The target is a fibronectin type III domain-containing protein from Persicobacter, and the sequence shown may be one domain of it.

Target: MMFRKLYMLFFGLVLVSCSKNEDPCSLTTPLATPATAVSAGQFKANWNKVSGANAYHLQVAATDDFSAMAQDIDLLAGPTEVLNLEANQTYYYRVSASVNNGNPTPFSNVVSVTTRPDAPLAKEATAIMAKSFQAHWQKEAGIREYKLFISTSNDFSKPSAYLKNFAGIVVEGDAAMVSGLQPNQVYYYRVKAIGQAGESEFSENTIAVLTEPGQ

The site spans target strand residues N184, V186, Y188 and I207 through T211, together with loop residues N154, K158, E204, T206, E212 and P213. The binder is a 65-residue helical minibinder.

Starting design: RRRSRRSRLRTRANTSDAFQALIQILRQLFRRARRRGQDHFTPDEIPILGKVIARLIEILERRQQ

All structures and outcomes here are computed predictions, untested by experiment. Swaps always refer to the binder, and each trial starts from the best design so far and is compared with it.

## Trial 1

Binder R6 and R27, in the first helix, form salt bridges with target E204 and E124, respectively. Assume R6K+R27L is introduced. Is binding predicted to drop?

Result: No, it is predicted to stay about level, and neither swap is kept. Neither new residue holds a steady contact, suggesting that these bridges contribute little.

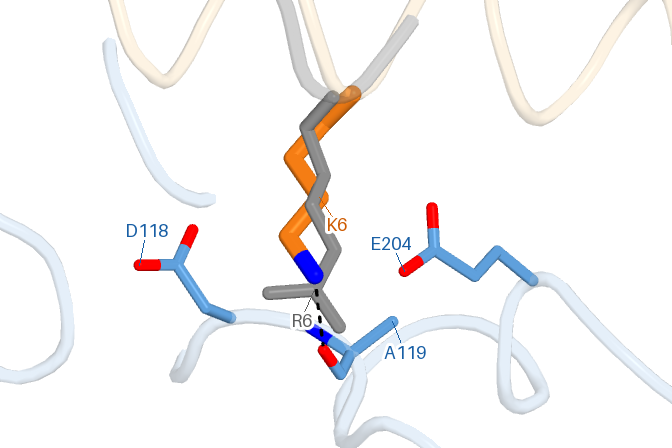
R6K near target D118, A119 and E204, with the old binder laid onto the new pose; the old side chain is gray, the new orange and target residues blue. Here and below, any dashes link polar atoms that lie close in one sampled model; some don't hold up in repeat predictions, and the text doesn't count them.

## Trial 2

Binder S4 has no steady contact, while I25 rests against target V186 and A208. A colleague expects S4N+I25V to weaken binding. Do you agree?

Result: Predicted binding strengthens, and both swaps carry forward. Binder N4 remains unengaged, while V25 meets target V186 and Y188. Binder A21 also gains target T206, and binder R3 bridges to target E86. The smaller valine may let the helix settle closer, though its effect is not isolated.

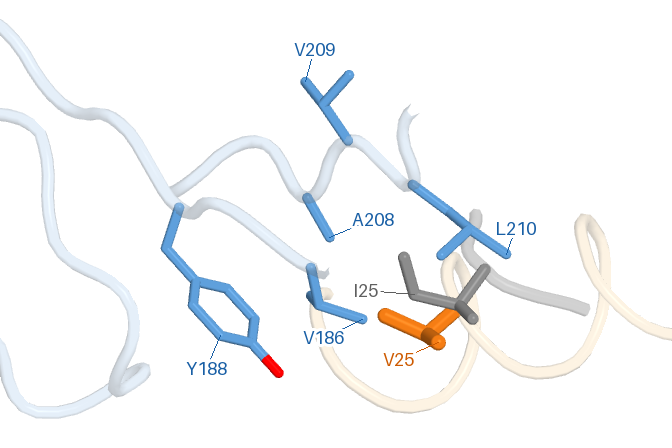
I25V beside target V186, Y188 and A208.

## Trial 3

Binder A18 hydrogen-bonds through its backbone to target N154. Binder Q24 lies against target A208 and bonds to its backbone. Does A18G+Q24D lose or gain affinity?

Result: Predicted affinity is about unchanged, and the pair is set aside. Binder G18 only grazes target N154, and binder D24 has no steady partner. The pose shifts, giving binder D17 a backbone hydrogen bond to target N154, which may offset the losses.

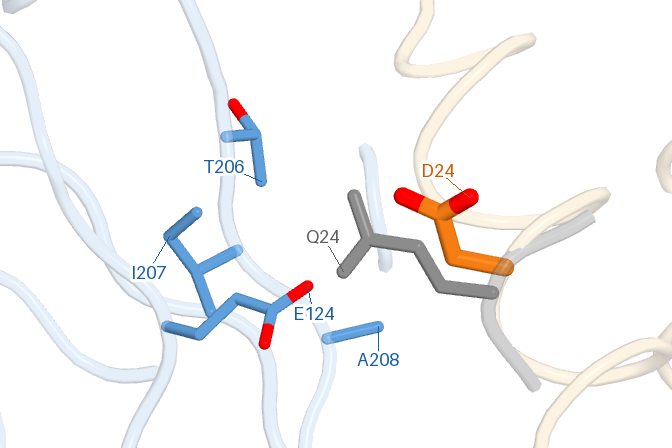
Q24D beside target E124, T206, I207 and A208.

## Trial 4

Binder I48, in the second helix, leans on target N184. Does the I48L variant bind less well?

Result: Yes, it is predicted to bind far less well and is discarded. No reliable pose emerges. Leucine matches isoleucine in size but branches differently, so shape probably matters here.

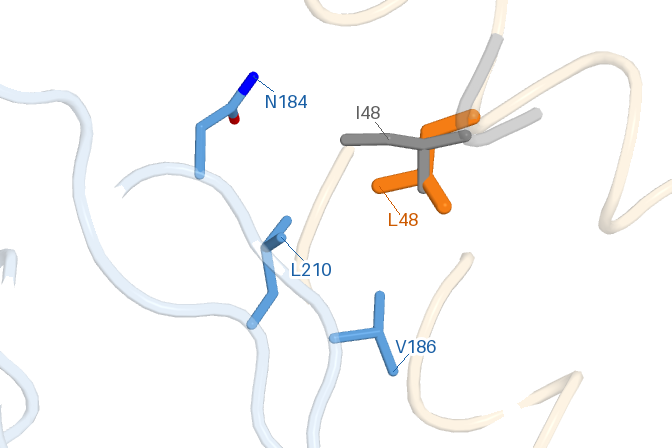
I48L beside target N184, V186 and L210.

## Trial 5

Binder A13 touches target E204, and binder A21 nestles against target Y188 and T206. Suppose we make A13H+A21H. Should binding fall?

Result: Yes, predicted binding falls sharply, so both alanines stay. The variant cannot be placed with confidence. Histidine rings may crowd spaces that suit a methyl group, but either swap could be responsible.

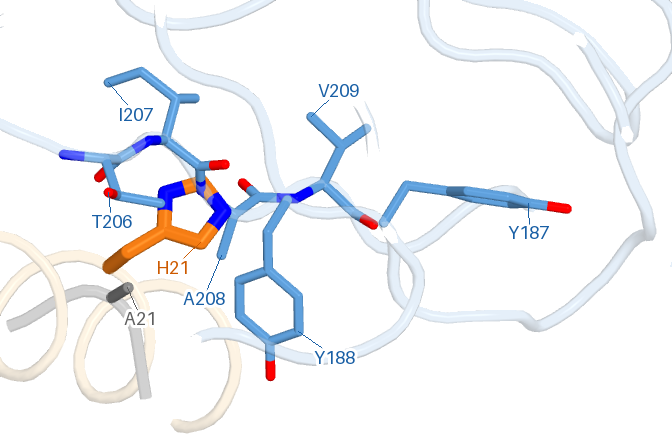
A21H laid onto the earlier pose, near target Y188, T206 and A208.

## Trial 6

Binder R32 lies across target L210 and P213 and hydrogen-bonds to target N184 and the T211 backbone. Binder R55 hydrogen-bonds to target N154. Is a colleague justified in expecting poorer binding from R32L+R55T?

Result: Yes, modelled binding is much poorer, and the pair is dropped. The pose is uncertain. Leucine cannot supply the side-chain hydrogen bonds of binder R32, a plausible cause that cannot be separated from R55T.

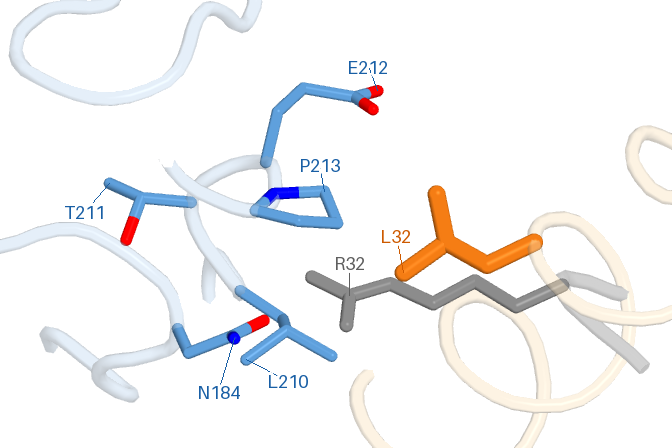
R32L among target N184, L210, T211 and P213.

## Trial 7

Binder L29 makes nonpolar contact with target L210, while binder R55 bonds to target N154. Can you tell whether L29I+R55F gains or loses affinity?

Result: It loses a great deal of predicted affinity and is not kept. No dependable pose is found. Isoleucine's branching may disturb the fit, or phenylalanine may be ill suited to a polar partner.

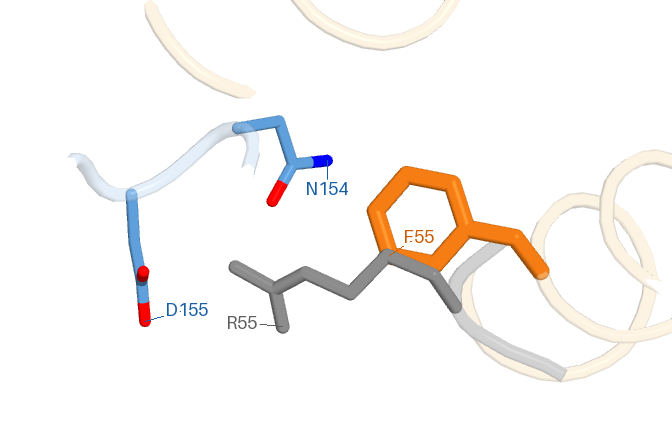
R55F beside target N154 and D155.

## Trial 8

Binder R6 now forms salt bridges with target D118, E140 and E204 and bonds to the backbone of target A119. Binder L22 touches target N154. Does R6Y+L22F bind less well?

Result: No, it is predicted to bind about as well, and the best design so far stands. Neither aromatic ring finds a steady partner. In a shifted pose, binder R27 bridges to target E124 and binder I48 reaches target L210, perhaps compensating.

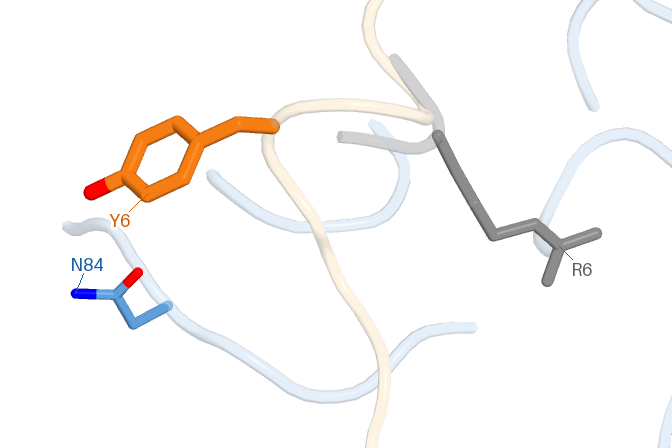
R6Y near target N84, with the old binder laid onto the new pose.

## Trial 9

Binder I48 and R55 contact target N184 and N154, respectively. Assume I48S+R55N is made. Is binding predicted to drop?

Result: Yes, it is predicted to drop, and neither swap is retained. The variant's placement is unresolved. Small, polar serine may give up isoleucine's packing, although R55N could also contribute.

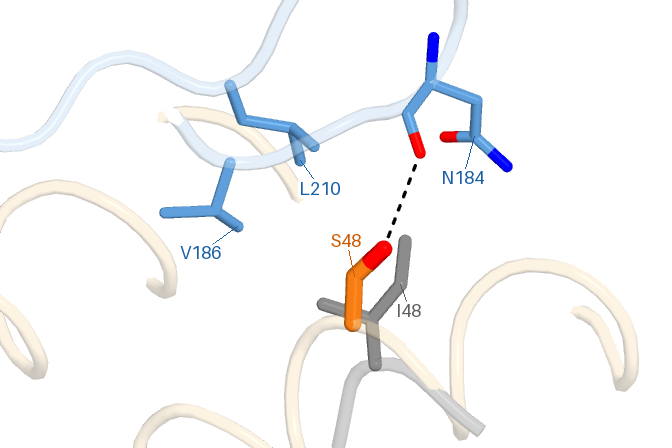
I48S beside target N184, V186 and L210.

## Trial 10

Binder Q24 bonds to the backbone of target A208, and binder R32 engages target N184, L210, T211 and P213. A colleague thinks Q24N+R32V binds more poorly. What is your view?

Result: Predicted binding is far poorer, and the pair is rejected. There is no trustworthy pose, but both side chains are shorter and may fail to reach the target backbone. Valine also lacks side-chain hydrogen-bond donors.

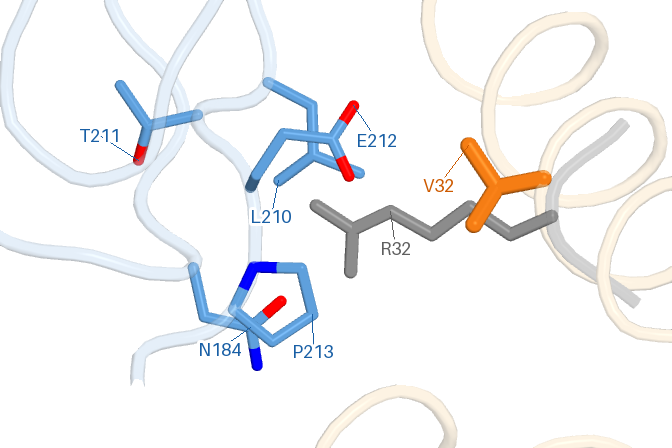
R32V laid onto the earlier pose, near target N184, L210, T211 and P213.

## Trial 11

Binder R3, in a loop, bridges to target E86 and D118 and bonds to the backbone of target L85. Binder V25 sits on target V186 and Y188. Which way, if any, does R3M+V25L move affinity?

Result: Computed affinity falls steeply, so neither swap stays. The binder has no clear placement. Methionine removes a charge, while leucine may fit worse than beta-branched valine or isoleucine; either could explain the loss.

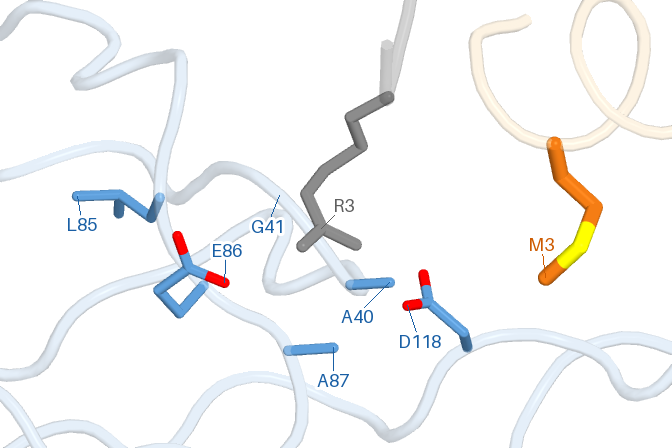
R3M laid onto the earlier pose, near target L85, E86 and D118.

## Trial 12

Binder R55, in the second helix, hydrogen-bonds to target N154. Does the charge-reversed R55E variant bind less well?

Result: No, it is predicted to bind far better and becomes the best design so far. Binder E55 still bonds to target N154. Binder Q28 gains contact with target V209, while binder R6 loses its bridge to target E140. A negative charge may be more comfortable in a region containing target K158 and binder K51, though no salt bridge appears for the glutamate.

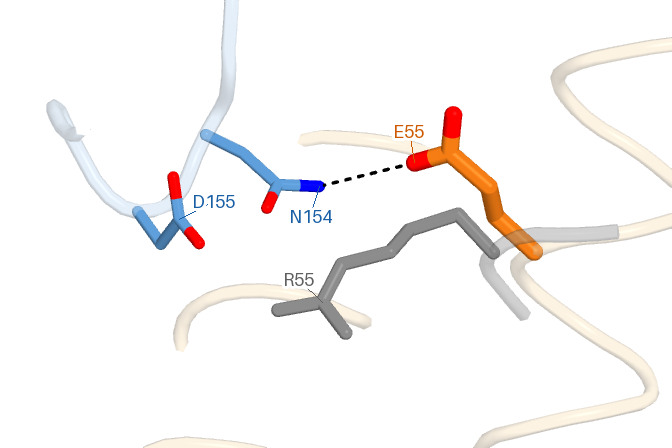
R55E beside target N154 and D155.

## Trial 13

Neither binder L26, in the first helix, nor F41, in a loop, steadily touches the target. Suppose L26V+F41L is introduced. Should binding decline?

Result: No, predicted binding holds roughly level, and the swaps are left behind. Both positions stay off the interface, which probably explains their tolerance. Elsewhere, binder Q28 loses target V209, and binder D44 loses a backbone bond to target N184.

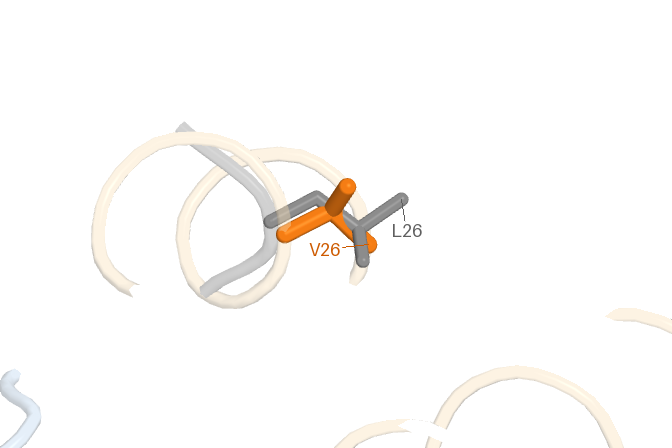
L26V, with no target residue near enough to draw.

## Trial 14

Binder R32 contacts target N184, L210, T211 and P213, and binder E55 bonds to target N154. A colleague suspects R32H+E55Q weakens binding. Is that so?

Result: Yes, predicted binding weakens greatly, and the pair is discarded. Its pose is too uncertain to interpret. Histidine lacks arginine's reach and glutamine lacks glutamate's charge, so either or both may be costly.

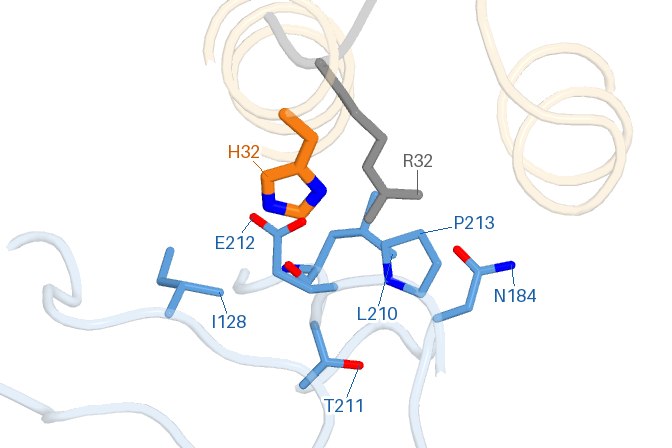
R32H among target N184, L210, T211 and P213.

## Trial 15

Binder Q28 hydrogen-bonds to the backbone of target A208 and L210 and rests against target V209 and L210. Would you expect Q28Y to lose or gain affinity?

Result: It loses predicted affinity, so glutamine stays. Tyrosine contacts target I128, V209 and L210 but forfeits the backbone bonds. Binder Q24 trades the backbone of target T206 for target E124, and binder V25 loses target Y188. Aromatic packing apparently cannot replace glutamine's pairing with the strand.

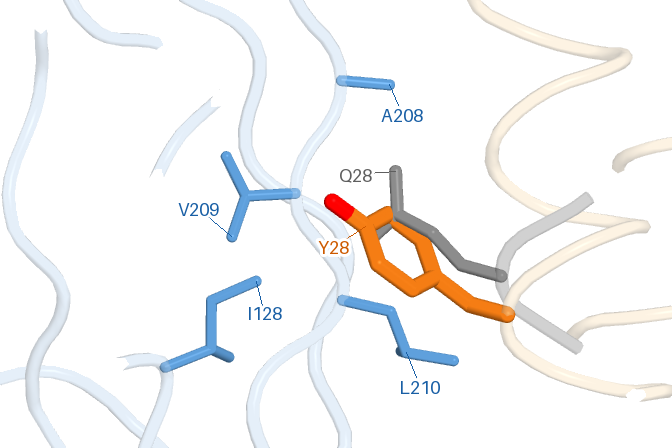
Q28Y beside target I128, A208, V209 and L210.

## Trial 16

Binder T11, early in the first helix, has no lasting target contact. Does T11K bind less well?

Result: No, modelled binding is comparable, and the swap is not adopted. Lysine merely brushes target E204, probably too lightly for the opposite charges to help.

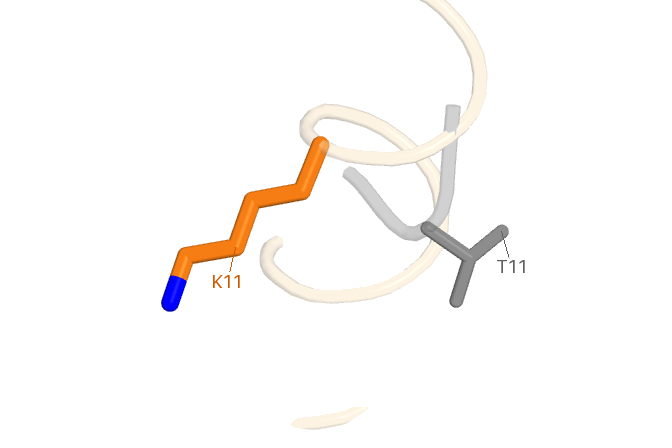
T11K, with the old binder laid onto the new pose and no target residue near enough to draw.

## Trial 17

In the first helix, binder D17 lies against target N205, while binder Q20 has no steady partner. Assume D17A+Q20G is introduced. Is binding predicted to drop?

Result: No, it is predicted to rise, and both swaps are kept. Binder A17 skims target E204 and T206, while binder G20 stays unengaged. The pose shifts, bringing binder A18 against target N154. Removing a negative charge near target E204 may help, but the contacts do not settle the cause or which swap matters.

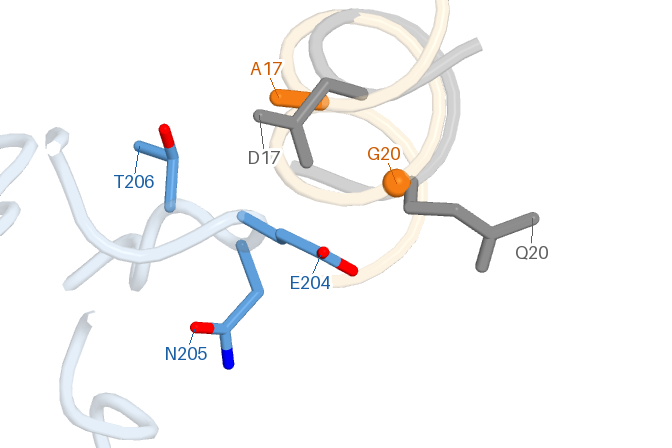
D17A+Q20G near target E204, N205 and T206.

## What the target wants

The best design overall comes from trial 17 and carries S4N+D17A+Q20G+I25V+R55E. It has a confidently modelled interface and is predicted to bind far better than the starting design.

Final design: RRRNRRSRLRTRANTSAAFGALIQVLRQLFRRARRRGQDHFTPDEIPILGKVIAELIEILERRQQ

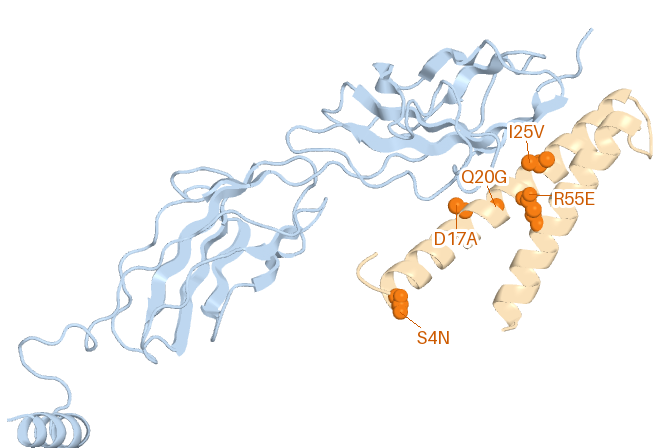
The final complex, with the target pale blue, the binder pale orange and side chains that differ from the start as orange spheres.

The predictions favor a first helix that presents compact nonpolar side chains: binder A21 against target Y188 and T206, binder V25 against target V186 and Y188, and binder L29 against target L210. Beside them, long polar side chains reach the target backbone, binder Q28 at target A208 and L210, and binder R32 at target T211. Binder Q24 also bonds to the backbone but appears more replaceable. On the second helix, the predictions favor isoleucine at 48, against target N184, and glutamate at 55, facing target N154.

They disfavor tyrosine at binder position 28 and leucine at 48, each tested alone. Paired swaps give less certain warnings against bulk at 13 or 21, leucine at 25, isoleucine at 29 and shorter replacements for R32. The salt bridges of binder R6 and R27 seem dispensable, so close fit and hydrogen bonds along the target strand appear to deserve priority.